# Changing a nanobody against an MpsC domain protein

The target is the Na+-translocating membrane potential-generating system MpsC domain-containing protein, from Bacteria candidate phyla.

Target sequence: MMTKGQAEAKIGEIFVKYEKRDTGLGAAEVKAYFIKDAVYVRMKGVLTHQEKTLSETKDGRFEIKILRAKQLDISRGALVKEIEEALKAKVMSVHTDISGNTGDRVFVLVMDKIIDTGF

Starting nanobody, numbered sequentially along the chain: QVQLQESGGGSVQAGGSLRLSCVASGSLSSLLDVDWYRQAPGKQRELVAGINSFGGTTYGDFVKGRFTISRDNAKNTVYLQMDSLKPEDTAVYYCAAYKLSPSRTIKLYWGHGTQVTVSS

The predicted pose of the binder on its target:
């Protein structure tokens, strides 16, 4: 049986894995939080060099969001499966966004039950 | 807070081999993923290979089976065996490792880099 902190760290590791797979780079920082029925993941330092160049304009920042959405469509099933196996819970919805201005990416995964207790 | 020291770089002819080592301060078993990246002049840094705490490995597409990452927790060392080297592999190679901080943030730490030069 894992502690809450150990489970949160395991979720962070899963997101490190998928960020590296999607971009060929690792995020500089990742932290996961369990909040009732949700997983919140904050990722810092996620922009590739090409994305840093694109982020200089509003149109470029929009293109970054499109690219990351397409990458997630490819990896969503595997990412969700690993999260569900780690938490023994179902993912009901996935919400995510990336800031070209800051290089932050956030996820919120809504689960089918309360996950921040029972540890 | 984590110090990483690369070694094993140098000059080699095309087709040759090198083995890079990355030694971590403290226990390697306290680290999560350990990765090798490389950066050639004028290019962006790119993932070469990674190994997680369970021994799972990843490789950049350009590797095409030529490199092997491994981890020896008893020696506190992660290795990158590089075979069939090409001039295009010339770069500074960096070790990087993820560690869980006391605040439960997973942070990436970098070594100093070791030069690899492959002559045609």
């Amino acid at each position: 049986m894992m502690t809450k902190g150990q489970a949160e760290a395991k979720i962070g590791e899963i997101f490190v894995k998928y960020e590296k797979r999607d971009t060929g780079l690792g995020a500089a920082e990742v932290k996961a939080y369990f909040i009732k029925d949700a997983v919140y993941v904050r990722m810092k330092g996620v922009l590739t060099h090409q994305e840093k160049t694109l982020s200089e304009t509003k149109d470029g920042r929009f293109e970054i969001k499109i690219l990351r959405a397409k990458q997630l469509d490819i990896s969503r099933g595997a990412l969700v499966k690993e999260i569900e196996e780690a938490l023994k819970a179902k993912v009901m919805s996935v919400h995510t966004d990336i800031s070209g201005n800051t290089g932050d990416r956030v996820f919120v995964l809504v689960m089918d039950k309360i996950i921040d207790t029972g540890f | 807070q984590v110090q990483l020291q690369e070694s094993g770089g140098g000059s080699v002819q095309a087709g040759g081999s090198l083995r890079l080592s990355c030694v971590a301060s403290g226990s390697l078993s306290s680290l999560l993923d350990v990765d090798w990246y490389r950066q050639a002049p004028g290019k962006q840094r790119e993932l070469v290979a990674g190994i997680n705490s369970f021994g799972g490995t990843t490789y950049g597409d350009f590797v095409k089976g030529r490199f092997t990452i491994s981890r020896d927790n008893a020696k506190n060392t992660v290795y990158l065996q590089m075979d069939s080297l090409k001039p295009e592999d010339t770069a500074v190679y960096y070790c990087a490792a993820y560690k869980l901080s006391p605040s439960r943030t997973i942070k990436l730490y970098w070594g100093h880099g070791t030069q690899v030069t492959v002559s045609s």

Nothing here is measured in a laboratory; every structure and every effect on binding is a computed prediction.

## Step 1: D33G + L100F

The binder's D33, in CDR1, forms a salt bridge with target K20, and its L100, in CDR3, rests against target A9. Is D33G + L100F a gain, a loss or neutral for predicted binding?

A large predicted loss, so the starting design remains the current lead. The variant has no reliable placement on the target. Glycine removes a charge that pairs with the lysine, and phenylalanine may crowd the target's helix, but either change could be responsible.

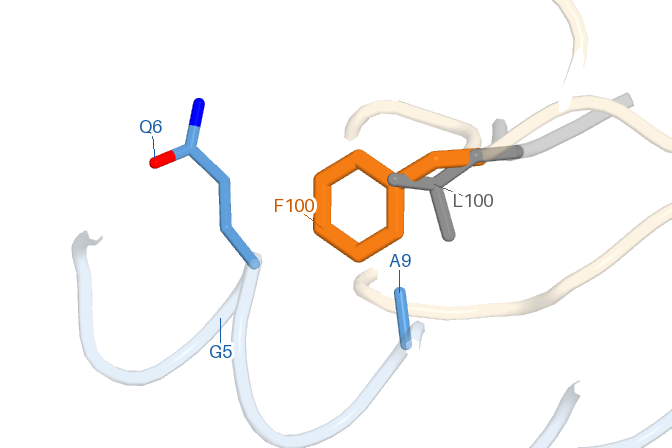
L100F near target G5, Q6 and A9, with the old side chain gray, the new one orange and target residues blue. Throughout, dashed lines are the polar contacts of just the one model drawn; the text follows the consensus of the predictions, so the two can differ.

## Step 2: S53T + Y98G

The binder's S53, in CDR2, only grazes target E13. Its Y98, in CDR3, lies against target V16 and hydrogen-bonds to the backbone of A27. Does S53T + Y98G improve the modelled affinity?

No, modelled affinity drops sharply against the current lead, and no convincing complex emerges. Losing the tyrosine's ring and hydroxyl seems more disruptive than adding a methyl group at the periphery, though the changes are not tested separately.

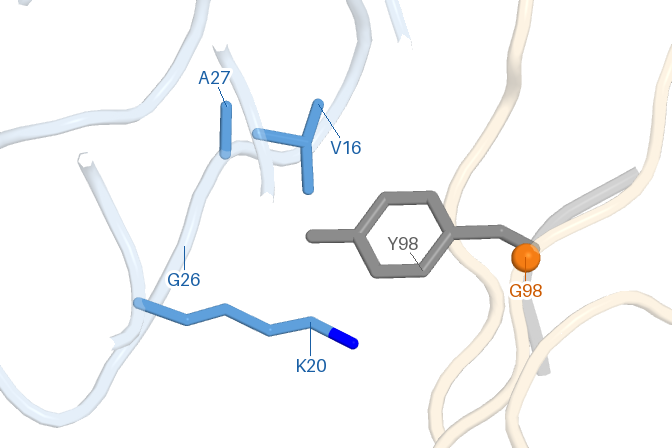
Y98G beside target V16, K20, G26 and A27.

## Step 3: L108Y

In CDR3, the binder's L108 sits against target A28, and their backbones share a hydrogen bond. Does L108Y leave predicted binding better or worse than in the current lead?

Far worse, by prediction: this change alone leaves the binding mode uncertain. Tyrosine can make the same backbone bond as leucine, so the likely trouble is its large, rigid side chain, which may not fit where the two chains run close together.

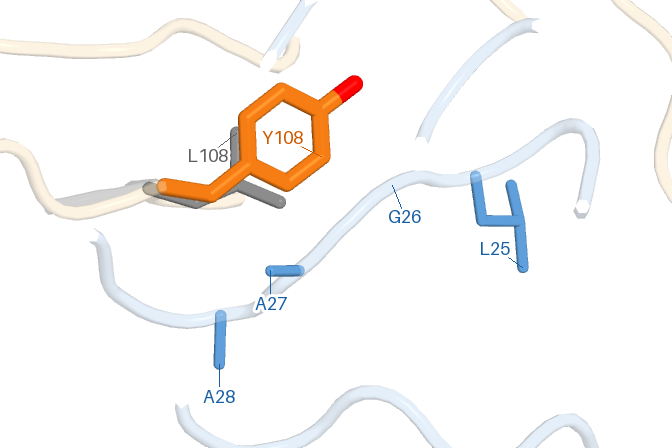
L108Y beside target L25, G26, A27 and A28.

## Step 4: T105D + L108Y

The binder's T105, also in CDR3, touches target E29, while its L108 pairs with target A28. Does T105D + L108Y count as a predicted gain, a loss or neither?

A heavy predicted loss, again without a dependable bound structure. Aspartate could be repelled by target E29, but L108Y is already very damaging alone, so this step says little about position 105.

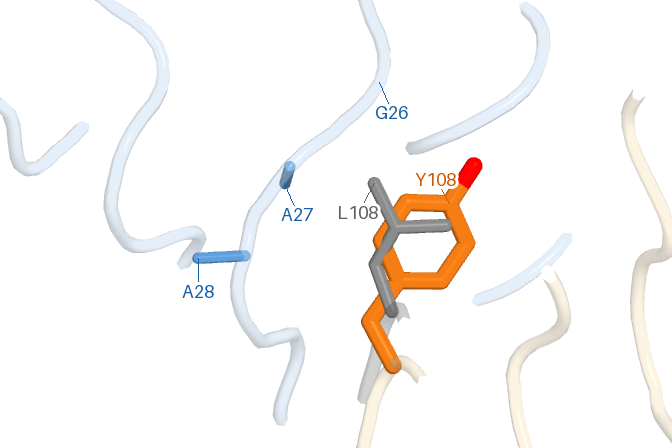
L108Y with target G26, A27 and A28.

## Step 5: L32N + R104I

The binder's L32, in CDR1, leans on target E13, and its R104, in CDR3, lies over target G5. Can L32N + R104I be expected to raise affinity?

No, expected affinity falls far below that of the current lead, and the new contacts cannot be assigned. Both old residues meet helical parts of the target. Polar asparagine and short, branched isoleucine may cover that surface less well, although their shares of the loss are unknown.

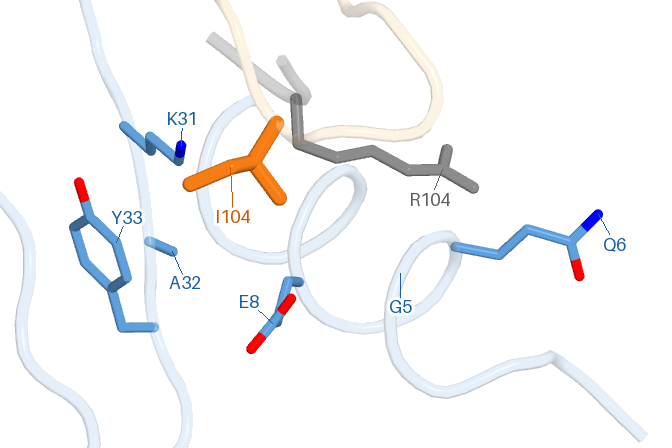
R104I laid onto the earlier design's pose, near target G5, Q6, E8 and K31.

## Step 6: L32H + S103D

The binder's L32 contacts target E13, and the backbone of its S103, in CDR3, hydrogen-bonds to target K31. Is modelled binding better or worse with L32H + S103D?

Worse in the model, so the starting design stays. Binder H32 keeps the contact with target E13 and adds a hydrogen bond, while D103 retains the backbone bond. Binder Y37 gains a bond to the backbone of target L25, and binder I106 shifts from target V30 to V16. These contacts do not explain the decline.

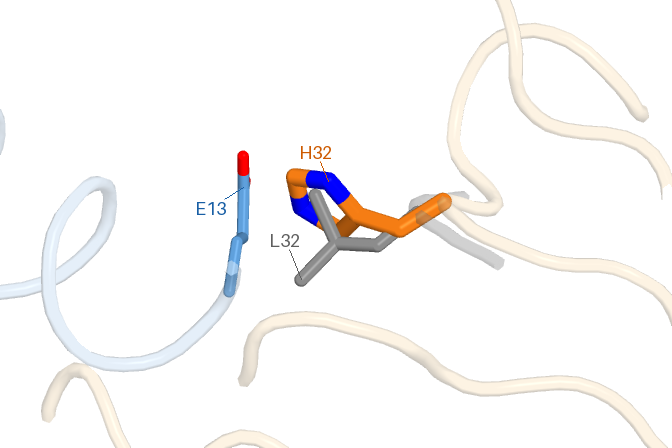
L32H next to target E13.

## Step 7: L108H

The binder's L108 touches target A28 and pairs with its backbone, but leucine's side chain cannot form hydrogen bonds. How should L108H be labelled for predicted binding: gain, loss or neutral?

A predicted gain, and L108H enters the current lead. Histidine keeps the contacts with target A28 and adds a hydrogen bond to the backbone of target L25. Smaller than tyrosine, it plausibly puts a polar group within reach of that loop without crowding it.

The surroundings adjust too. Binder Y37 bonds to the backbone of target G24 as binder L47 lets go of it, and binder R45 and I106 pick up contacts with target L25 and V16, respectively.

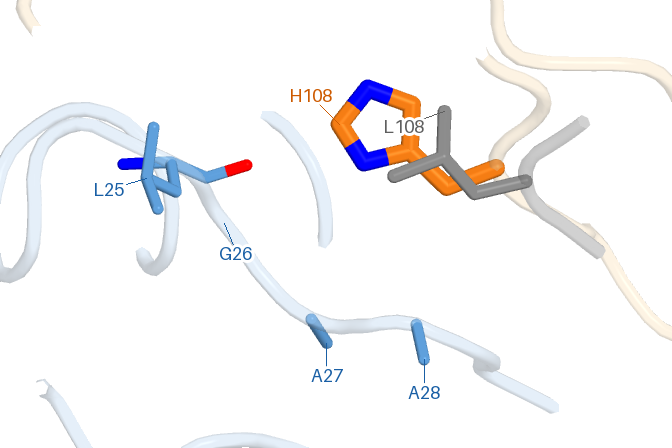
L108H alongside target L25, G26, A27 and A28.

## Step 8: L100N + H108W

The binder's L100 covers target A9, and its H108 bonds to the target backbone at L25 and A28. Does L100N + H108W improve the computed affinity?

No, computed affinity drops steeply, with no trustworthy bound arrangement. Tryptophan may be too bulky here, as tyrosine appears to be, and asparagine offers a poorer nonpolar partner for the target's alanine. Either or both could account for the result.

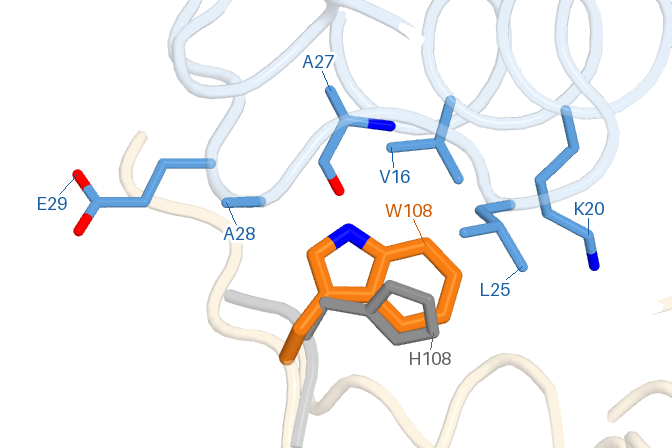
H108W laid onto the earlier design's pose, among target V16, K20, L25, A27, A28 and E29.

## Step 9: D35N + Y98F

The binder's D35, in CDR1, makes a salt bridge with target K20. Its Y98 nestles against target V16, K20 and A27 and bonds to the A27 backbone. Does D35N + Y98F leave predicted binding better or worse?

Much worse than the current lead, in the prediction, and the binder finds no clear position. Both changes roughly preserve shape, but one removes a charge and the other a hydroxyl. This suggests that at least one of those polar groups matters greatly.

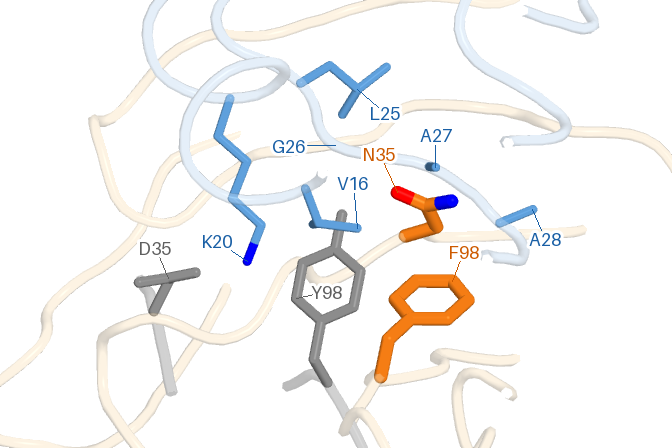
D35N + Y98F near target V16, K20 and L25 through A28.

## Step 10: R104G

The binder's R104 lies across target G5, where the lack of a side chain leaves the helix surface open. Is R104G a gain, a loss or neutral in the model?

A modelled loss, so arginine stays. Binder G104 only brushes target V30 and K31. Binder H108 gains a bond to the backbone of target A27, but binder Y37 loses its bond to target G24, and I106 leaves target V16. Glycine probably costs coverage of the helix and may also loosen CDR3.

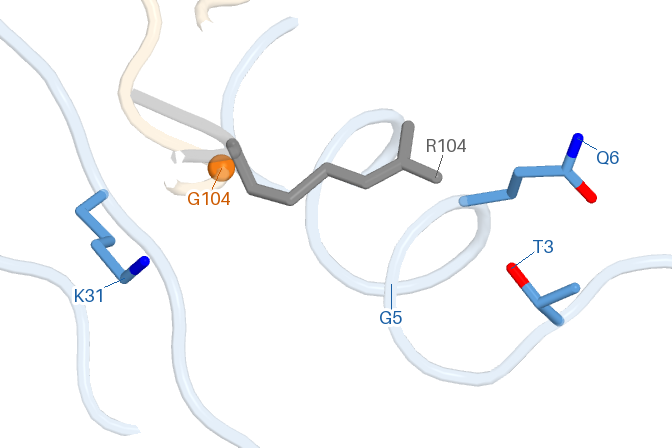
R104G with target T3, G5, Q6 and K31.

## Step 11: Y98N + I106Q

The binder's Y98 contacts target V16, K20 and A27. Its I106, in CDR3, fits against target G12, E13 and V16 while pairing with the backbone of V30. Would Y98N + I106Q improve predicted affinity?

No, predicted affinity falls a long way, and no credible complex forms. Together the changes replace an aromatic ring and an aliphatic side chain with polar amides, which probably suit the largely nonpolar patch around target V16 poorly. Neither change can be singled out.

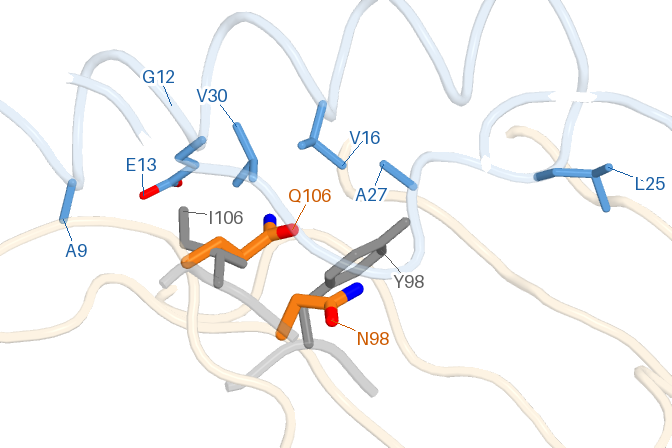
Y98N + I106Q among target A9, G12, E13, V16, L25, A27 and V30.

## Step 12: F54K + K107R

The binder's F54, in CDR2, has no lasting contact with the target, while its K107, in CDR3, rests against target E29. Is binding expected to be better or worse with F54K + K107R?

Better, by prediction, and both changes join L108H in the current lead. Binder R107 keeps the contact and adds a salt bridge with target E29, perhaps because its broad guanidinium group meets the carboxylate more readily. That is the likelier explanation, since binder K54 makes no consistent contact, but an indirect contribution from F54K remains possible.

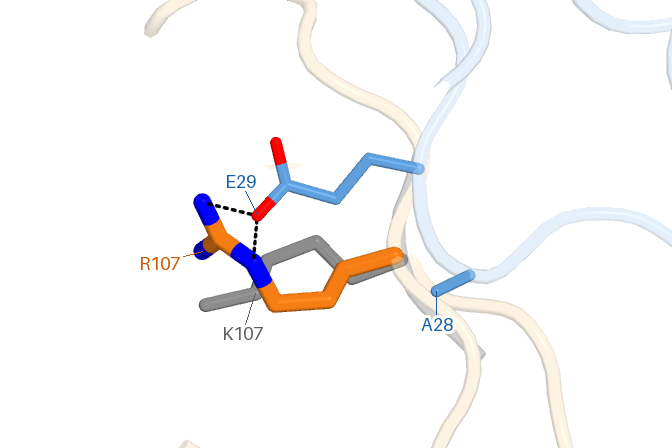
K107R beside target A28 and E29.

## Step 13: G56I + H108R

The binder's G56, in CDR2, makes no regular contact with the target. Its H108 touches target A28 and bonds to the backbone there and at L25. Is G56I + H108R a predicted gain, a loss or neutral?

A predicted gain, and both changes are carried forward. Binder R108 makes the same contacts as histidine, and I56 still has no stable partner. Binder D35 settles against target K20, and binder Y37 moves its bond from target G24 to L25. Binder Q44 trades a bond to target Q50 for one to the H49 backbone, while binder R45 leaves target L25.

Flexible arginine may let the interface settle more comfortably, or isoleucine may act indirectly through CDR2. The contacts do not decide between them.

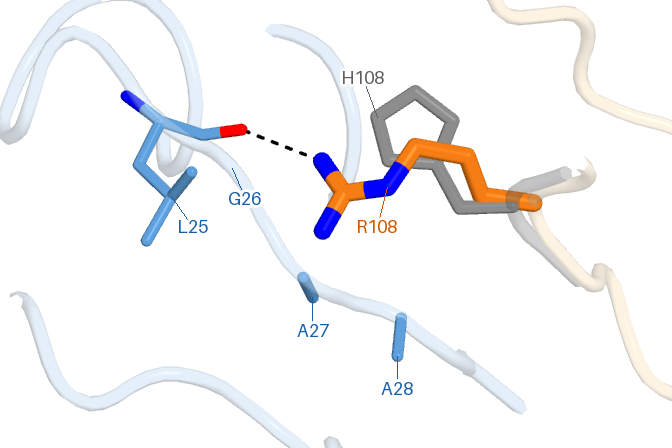
H108R beside target L25, G26, A27 and A28.

## Step 14: S103Q + R108N

The binder's S103 bonds through its backbone to target K31, and its R108 links to the target backbone at L25 and A28. Does S103Q + R108N improve the expected affinity?

No, expected affinity drops, and the current lead stands. Binder Q103 keeps its bond, and N108 holds target A28 but no longer bonds to L25. Binder Q44 loses its bond to target H49 and binder L47 its contact with target G24, though binder R45 returns to target L25. Asparagine may be too short to reach the loop, but S103Q could also contribute.

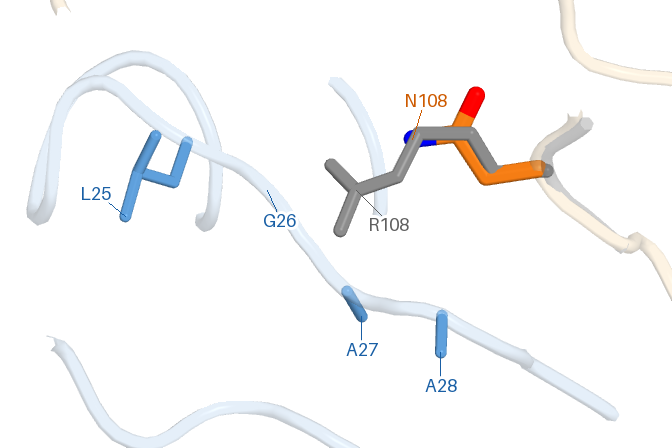
R108N near target L25, G26, A27 and A28.

## Step 15: T105E + R108V

The binder's T105 sits against target E29, and its R108 engages target L25 and A28. Does T105E + R108V leave computed binding better or worse than in the current lead?

Far worse, as computed, with no well-defined complex. Valine's side chain cannot hydrogen-bond to the loop, and glutamate would put a negative charge beside target E29. Both are plausible causes, and this step does not separate them.

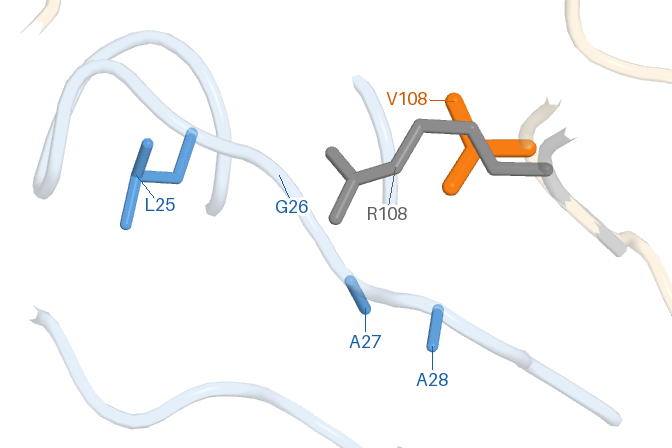
R108V with target L25, G26, A27 and A28.

## Step 16: R104Y

The binder's R104 still lies over target G5. Should R104Y be called a gain, a loss or neutral for predicted binding?

About neutral in the prediction, so the current lead keeps arginine. Binder Y104 covers target G5 and also Q6, and binder L47 gains a contact with target K20, with no evident benefit. Set beside R104G, this suggests that a side chain long enough to cover the helix matters more here than a positive charge.

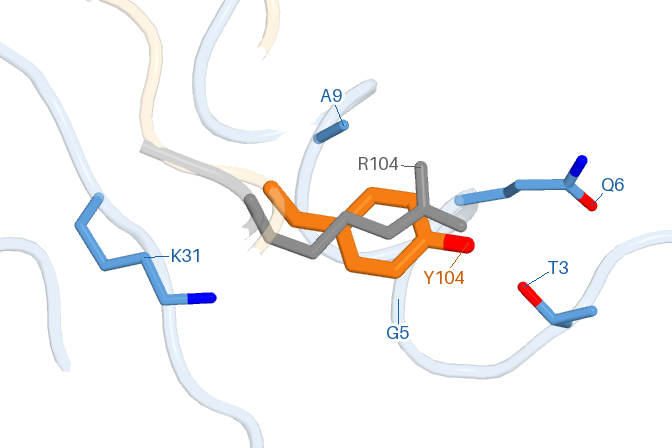
R104Y near target T3, G5, Q6, A9 and K31.

## The resulting design: F54K + G56I + K107R + L108R

The best design combines the changes kept at steps 12 and 13, with position 108 reaching arginine by way of histidine. It is predicted to bind far better than the starting nanobody, and its interface is modelled with confidence.

Final sequence: QVQLQESGGGSVQAGGSLRLSCVASGSLSSLLDVDWYRQAPGKQRELVAGINSKGITTYGDFVKGRFTISRDNAKNTVYLQMDSLKPEDTAVYYCAAYKLSPSRTIRRYWGHGTQVTVSS

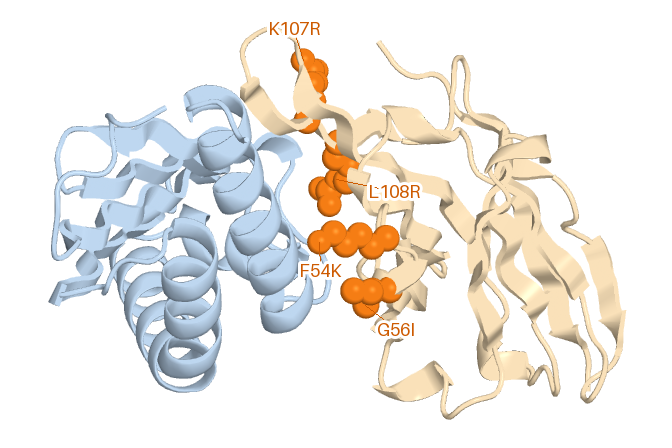
The whole final complex, with the target pale blue, the binder pale orange and the side chains that differ from the start as orange spheres.

## What does this target want from a binder?

The predictions favor a CDR3 that runs along the target's strand, with binder positions 106 and 108 pairing with the backbone of target V30 and A28. At 108 they favor a hydrogen-bond donor that reaches target L25, such as histidine or arginine. Arginine at binder 107 appears to suit target E29, and a long side chain at 104, arginine or tyrosine, covers target G5.

The favored designs also keep binder D33 and D35 against target K20, Y98 and I106 around target V16, and L32 and L100 on the helical surface. Evidence for these comes only from paired changes. Binder framework residues Y37, Q44 and L47 add contacts, while the value of K54 and I56 is unresolved.

The predictions argue against tyrosine at binder 108 and glycine at 104. Less directly, they disfavor tryptophan or short side chains at 108, acidic residues at 105, removing the charges that face target K20, and polar replacements around target V16.